A phenylalanine on a helix is the landmark of this site, with a greasy pair of isoleucines nearby and a run of largely polar strands alongside. The target is a DUF4136 domain-containing protein from Bacteroidota, and the binder is a nanobody. Nothing here was measured in a lab: structures and binding outcomes alike are computed predictions.

Target: MKKIIVTMVMALMTVISLEAQSFNTQIGEAQSFYKSGDLHGTRFALQTALNEIDRAIGAEILKIIPEKMDDMIFVESDDNITATSMGFAGLFVSRSYLSEGKNASITIISDAPFLTGINAILALPSFASDPNQKKIKVGNNRALLQKSEDETGEISWDVQLPFGSTLLTFHCEGVKDEKTIIDMANTIPMDKIARFAQ

Starting nanobody: EVKLVESGGGLVQPGGSLRLSCAASGSLSHLLIVGWYRQTPGKQRDLVADILTMGFTYYGDSVKGRFTISRDNTKNTVYLQMNSLKPEDTAVYYCYGNNYSGNEYWGQGTQVTVSS

Predicted complex (target, then binder):
């Protein structure tokens, strides 16, 4: 009993120590580089430390994102947090959902470069002349809804929801009813997510 | 799984045009973001252009106004139309995709050389 408890505590402390050591190591390296006049090294170490904070933020967001979408259940092994990717200076968080014949995903991208175009369309009073594209509301947020059909006739939906400097995308396949898509999107706790990713 | 294969690279004169294509072996509709990066020897890959599922685009500053990205989900193909090419555009161009789960896919690259 005591050996097992000590082993589990040491394993947990090791994980916590490695994460804290990585952040603290980068802060210490930044201080050392600054003292020696290496401003490039200083900046790199500080950026690495910020990436560790972004991963922690992503972990909090995953705790908030719904575990169900309609009758679809999230696929825990597909949960993903990526910091600083593809020239984006931000956080990439995703969760996937599955049931027979249906799938969906929520993707959150901080500091997303696409927001200017999306916000410009949302500001126009007459966007929705295309029956496959429309403005919708998700809670207190405006979003763009797109219906698409692939070469096999399979229908998919995309909801693009900008908030602050962040883009949330909800994607769904295997659902034909638009109201079901909007209802699923409205289960996303945007107020809670915005506290971490705005 | 998605595999990306580039084509359309080659040698072109300054001021000329090229169109790059990127064929996806899986459904392109499963990719949230697709785009193009380029790399010169000894340097990091630079963003050229990205396109989102609804067609919203982003361009690197050095190519804005000269290059146009588009995606055709029915043909599973992403295009990069490159106009007014400059010697500085000489690079290996990589097709790139990111799915809704954050997985990255990269092509093997195609060489573009701009010289007289």
């Amino acid at each position: 009993m005591k050996k097992i408890i000590v082993t589990m505590v040491m394993a947990l402390m090791t994980v916590i120590s490695l994460e804290a050591q990585s952040f603290n190591t980068q802060i210490g390296e930044a201080q050392s580089f600054y003292k020696s006049g290496d401003l490039h090294g200083t900046r790199f170490a500080l950026q690495t430390a910020l990436n560790e904070i972004d991963r922690a933020i992503g972990a909090e967001i995953l705790k908030i994102i719904p575990e169900k979408m309609d009758d679809m259940i999230f696929v825990e092994s597909d949960d993903n947090i990526t910091a600083t990717s593809m020239g984006f200076a931000g956080l990439f968080v995703s969760r996937s959902y599955l049931s027979e014949g249906k799938n969906a995903s929520i993707t959150i991208i901080s500091d997303a470069p696409f927001l200017t175009g999306i916000n410009a369309i949302l500001a126009l009073p007459s966007f929705a002349s295309d029956p496959n594209q429309k403005k919708i509301k998700v809670g207190n947020n405006r979003a763009l809804l797109q219906k698409s059909e692939d070469e096999t006739g399979e229908i998919s939906w995309d909801v693009q929801l900008p908030f602050g400097s962040t883009l949330l995308t909800f994607h769904c396949e295997g659902v034909k009813d638009e109201k079901t898509i909007i209802d699923m999107a409205n289960t996303i706790p945007m107020d809670k997510i915005a506290r971490f990713a705005q | 799984e998605v595999k990306l294969v580039e084509s359309g690279g080659g040698l072109v004169q300054p001021g000329g045009s090229l169109r790059l294509s990127c064929a996806a072996s899986g459904s392109l509709s499963h990719l949230l973001i697709v785009g193009w990066y380029r790399q010169t020897p000894g340097k990091q890959r630079d963003l050229v252009a990205d396109i989102l599922t609804m067609g919203f685009t982003y361009y690197g500053d050095s190519v804005k106004g000269r290059f146009t990205i588009s995606r055709d989900n029915t043909k599973n193909t992403v295009y990069l139309q490159m106009n007014s090419l400059k010697p500085e555009d000489t690079a290996v161009y990589y097709c790139y995709g990111n799915n809704y789960s954050g997985n990255e896919y990269w092509g093997q690259g195609t060489q573009v050389t701009v010289s007289s």

Numbering is sequential along each chain, with no antibody scheme. The landmark is the target's F114. Every change is in the nanobody, and every contact partner belongs to the target. Each mutant is built on and compared with the reference, the best design so far.

The first mutant combines T53V and Y100F. In CDR2, T53 hydrogen-bonds to Q160. In CDR3, Y100 hydrogen-bonds to D158, H171 and, through its backbone, T107, while resting against T169 and H171. Computed binding goes down sharply, and the model cannot place the nanobody reliably. Both changes remove a hydroxyl, but their effects cannot be separated.

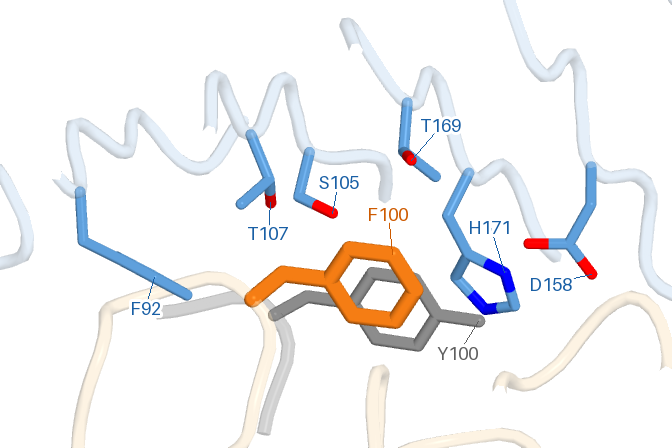
Y100F overlaid on the earlier pose near D158, T169 and H171, with the old side chain gray, the new one orange and target residues blue. Here and below, any dashes link polar atoms that lie close in one sampled model; the discussion ignores those that don't recur across predictions.

Next come F56L and E104Y. CDR2's F56 nestles among F114, G117, I118, I121 and L144, and CDR3's E104 hydrogen-bonds to S85. Predicted affinity is much lower, with no dependable binding mode. Leucine may underfill the hydrophobic patch, though the new tyrosine could also be responsible.

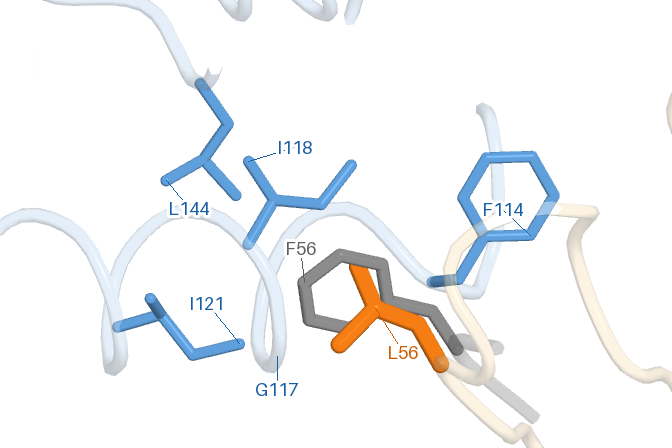
F56L beside F114, I118, I121 and L144.

L52V shortens a CDR2 residue that leans on F114. This mutant scores below the reference. Valine still reaches F114, but the nanobody's D50 and F56 lose touch with it, and T53 loses its bond to Q160. Leucine's length probably helps seat the surrounding loop.

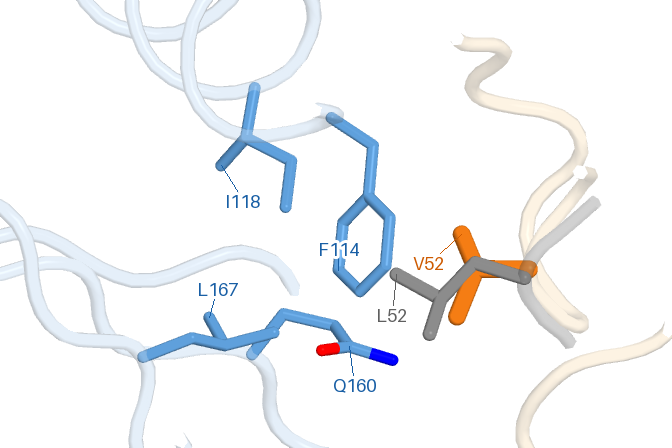
L52V with F114, I118, Q160 and L167.

D50H alters another CDR2 neighbor of F114, while Y100T replaces the ring lying against T169 and H171. The pair is computed to be strongly unfavorable, and the pose becomes uncertain. Histidine might crowd F114, or threonine might fall short of tyrosine's partners.

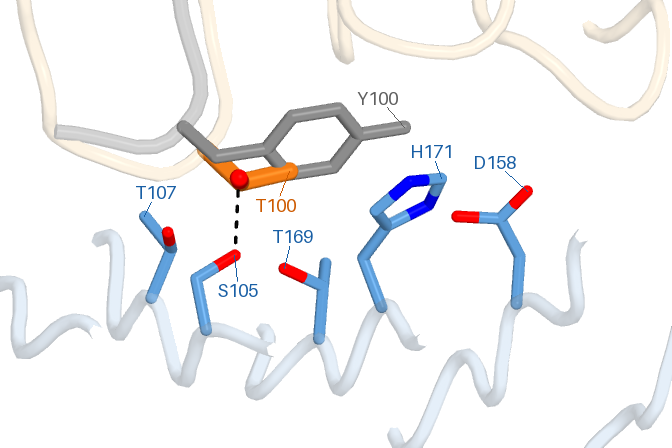
Y100T near D158, T169 and H171.

D50N removes the charge beside F114 while keeping the shape. Predicted binding is essentially unchanged. Asparagine makes the same contact, suggesting that the charge matters little, and D50 stays.

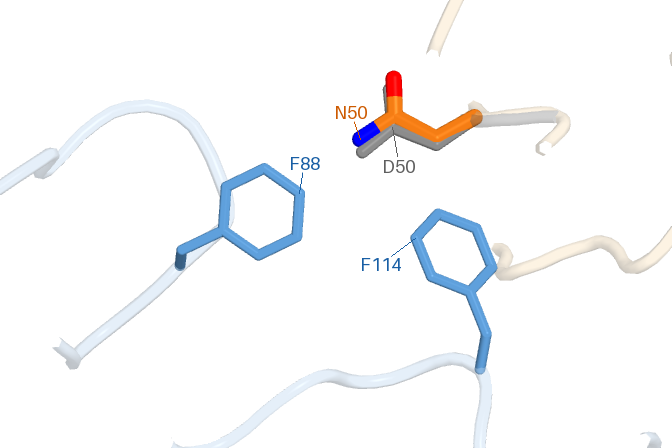
D50N near F88 and F114.

Y100F now comes with G102R. Y100 has its bonds to D158 and H171, while G102, also in CDR3, only grazes N80, F92 and S94. The mutant scores far below the reference and yields no trustworthy pose. Arginine may not fit where glycine sat, but neither change is tested alone here.

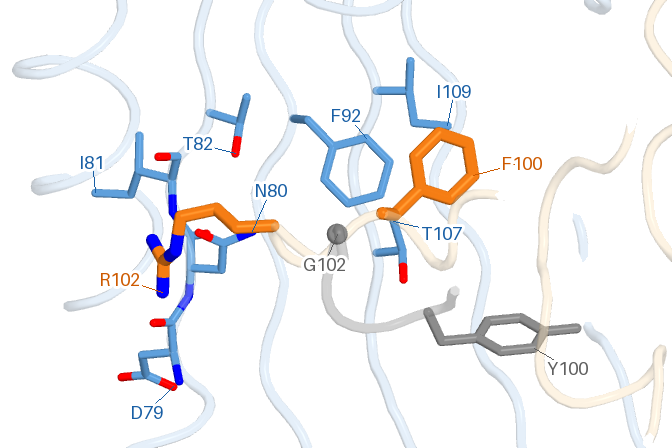
Y100F and G102R overlaid on the earlier pose, with N80, F92, T107 and I109.

F56Y adds a hydroxyl to the ring sitting in the patch around F114 and I118. Computed binding goes down. Tyrosine keeps G117, I118, I121 and L144 but loses F114, and T53's bond to Q160 disappears. A polar tip is probably awkward in such greasy surroundings.

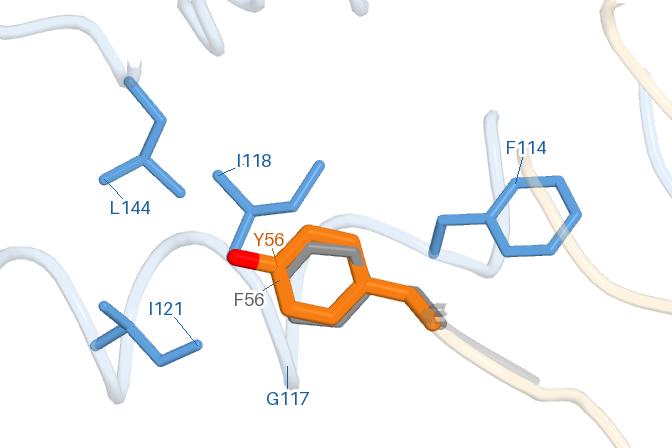
F56Y among F114, G117, I118, I121 and L144.

L52M puts a longer, more flexible side chain where leucine meets F114. Predicted binding stays about level. Methionine touches both F114 and L167, and the framework's Y37 picks up contact with G87. It appears to do leucine's job without improving on it, so L52 remains.

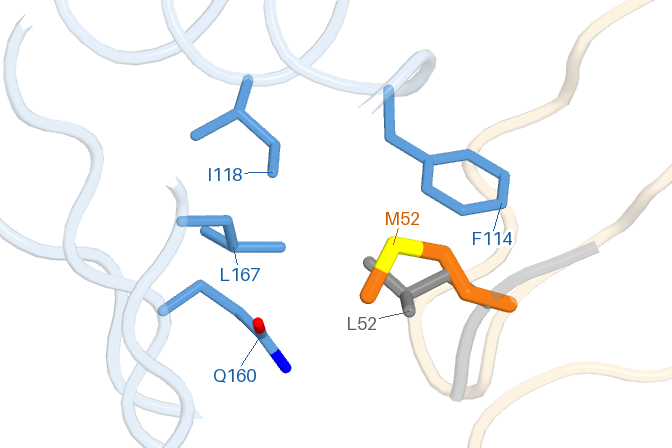
L52M with F114, I118, Q160 and L167.

S29R and S101R replace two serines. In CDR1, S29 merely brushes H171. In CDR3, S101 hydrogen-bonds to S96 and, through its backbone, N80 and S94. Predicted affinity is higher, making this the new reference. R29 lies along S148, E149 and D150, hydrogen-bonding to S148 and the E149 backbone. R101 keeps the bond to N80 and forms a salt bridge with D78. Long, positive side chains plausibly suit these acidic spots, though either could supply most of the gain.

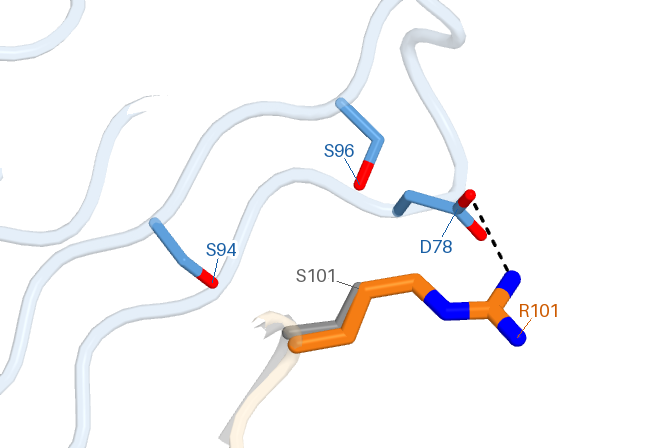
S101R near D78, S94 and S96.

L52A trims the leucine against F114 to a methyl group. Predicted binding is greatly reduced. Alanine still touches F114, while R29 trades its hydrogen bonds for salt bridges with D150 and E173. As with valine, the likely problem is unfilled space, and alanine leaves more of it.

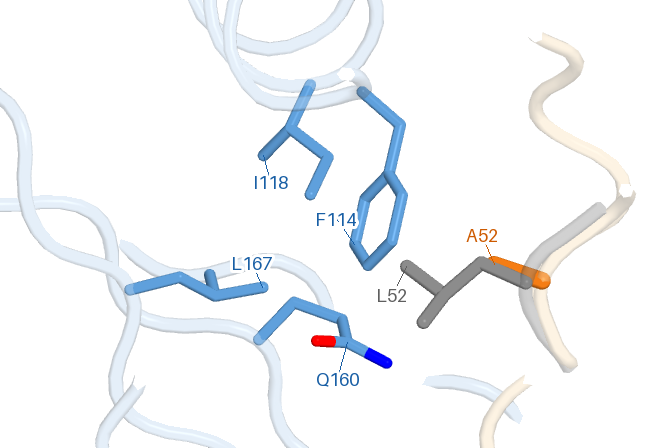
L52A with F114, I118, Q160 and L167.

Y100F on its own removes the hydroxyl from the tyrosine bonded to D158 and H171. Computed binding holds about steady, and Y100 is retained. Phenylalanine loses both side-chain bonds but keeps the backbone bond to T107 and still rests on H171. The hydroxyl seems dispensable here. That casts suspicion on T53V and G102R in the earlier pairs, although those lacked the arginines at 29 and 101.

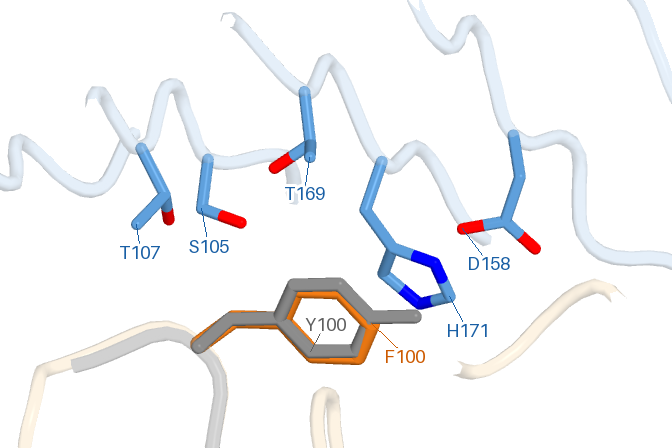
Y100F near T107, D158, T169 and H171.

Y58N shrinks a CDR2 ring that now touches P113 and F114. The change is computed to be favorable and joins the reference. Asparagine keeps both contacts, L52 reaches L167, and E104 bonds to S85 again, while R29 loses its bond to S148. A smaller residue may let the loop settle, but the contacts offer no clear explanation.

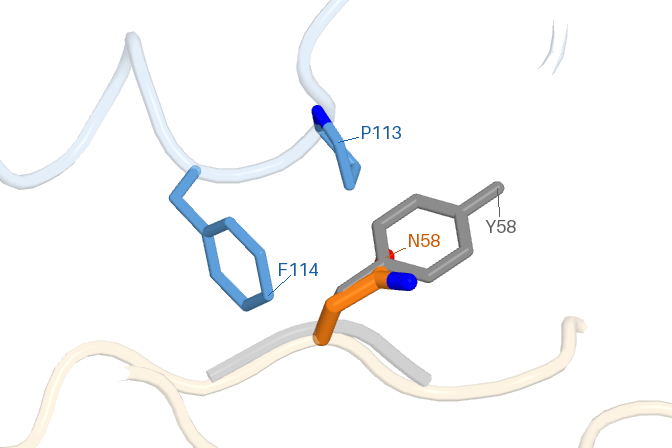
Y58N beside P113 and F114.

L52Y and N58D alter the leucine against F114 and L167 and the asparagine against P113 and F114. Predicted affinity is far lower. Y52 keeps F114 and hydrogen-bonds to Q160 and T169, but D58 finds no lasting partner, and CDR1's L32 comes away from T107 and T169. The bulky ring may displace the nanobody, or the new charge may be unwelcome by the helix.

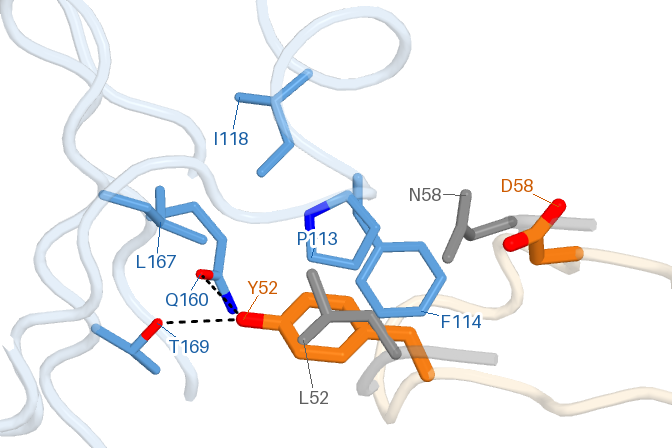
L52Y and N58D with P113, F114, Q160, L167 and T169.

M54G removes a CDR2 side chain lying across L144, L145, Q146 and Q160, and N98L makes a CDR3 contact with F88 hydrophobic. Computed binding goes up, and both changes carry forward. The G54 backbone hydrogen-bonds to Q146, while neighboring T53 now bonds to D158 and, through its backbone, Q160. L98 keeps the F88 contact. Glycine may let the loop approach the strands, and leucine is a natural partner for an aromatic ring, but the credit cannot be divided.

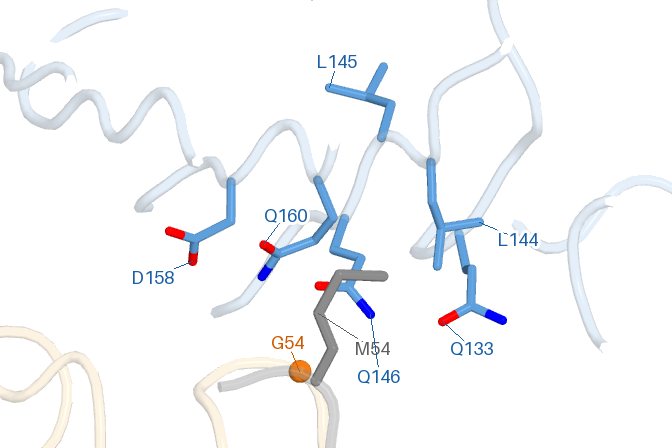
M54G near L144, Q146, D158 and Q160.

F56L with Y100I exchanges two rings for aliphatic side chains, one in the patch by F114, the other bonded to D158 and H171. Predicted binding is reduced. L56 holds only I118, and I100 shifts to S105, with a backbone bond to S94. Both rings probably provide reach that their replacements lack, though either loss might dominate.

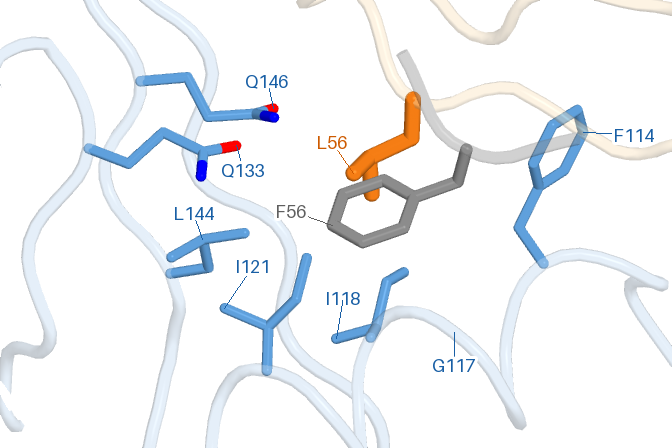
F56L with F114, G117, I118, I121 and L144.

Y100K swaps the tyrosine bonded to D158 and H171 for lysine, and E104D shortens a residue that scarcely meets M86. This mutant scores far below the reference. K100 touches S105 and H171 but forms no salt bridge with D158, and D104 has no consistent partner. Losing the ring is a plausible cause, although the aspartate may contribute.

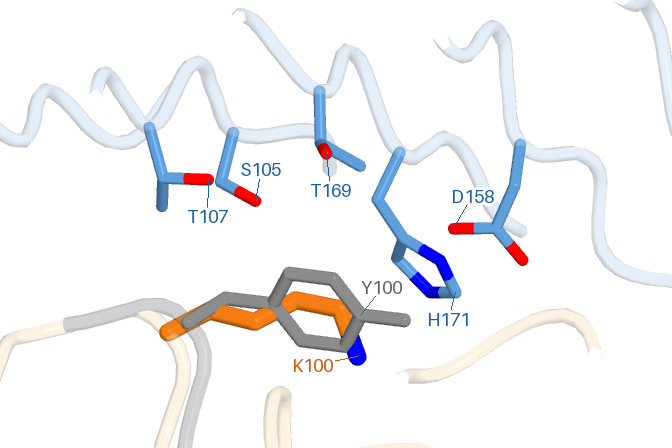
Y100K near S105, D158 and H171.

The best design overall carries S29R, M54G, Y58N, N98L and S101R. Its predicted affinity is much higher than the starting nanobody's, and its interface is modelled with confidence.

Final nanobody: EVKLVESGGGLVQPGGSLRLSCAASGSLRHLLIVGWYRQTPGKQRDLVADILTGGFTNYGDSVKGRFTISRDNTKNTVYLQMNSLKPEDTAVYYCYGLNYRGNEYWGQGTQVTVSS

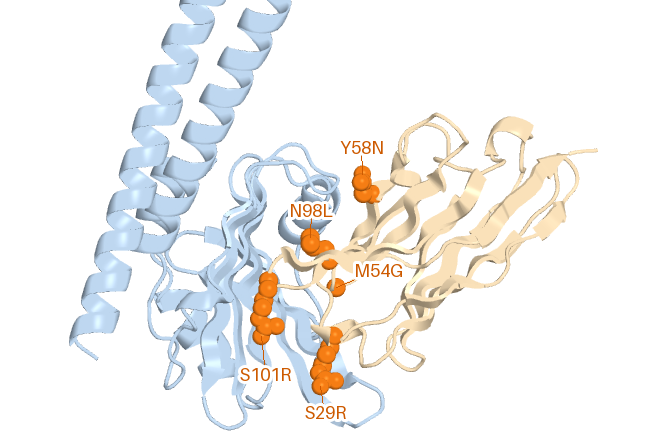
The final complex, with the target pale blue, the nanobody pale orange and side chains that differ from the start as orange spheres.

The predictions favor a close hydrophobic fit around the target's F114. On the nanobody, that means phenylalanine at 56 and leucine or methionine at 52. Position 58 does better with asparagine than tyrosine, while 50 accepts aspartate or asparagine. Along the target's strands, the favored design places an aromatic ring at 100 against H171 and uses T53 and G54 to hydrogen-bond with D158, Q160 and Q146. L98 meets F88, while R29 forms salt bridges with D150 and E173, and R101 with D78. The glycine and leucine were only tested together, as were the two arginines.

The clearest things to avoid are shortening 52 and adding a hydroxyl at 56. The predictions also lean against leucine at 56, nonaromatic residues at 100, and valine at 53, arginine at 102, tyrosine at 52 or aspartate at 58, though each of those warnings comes from paired changes.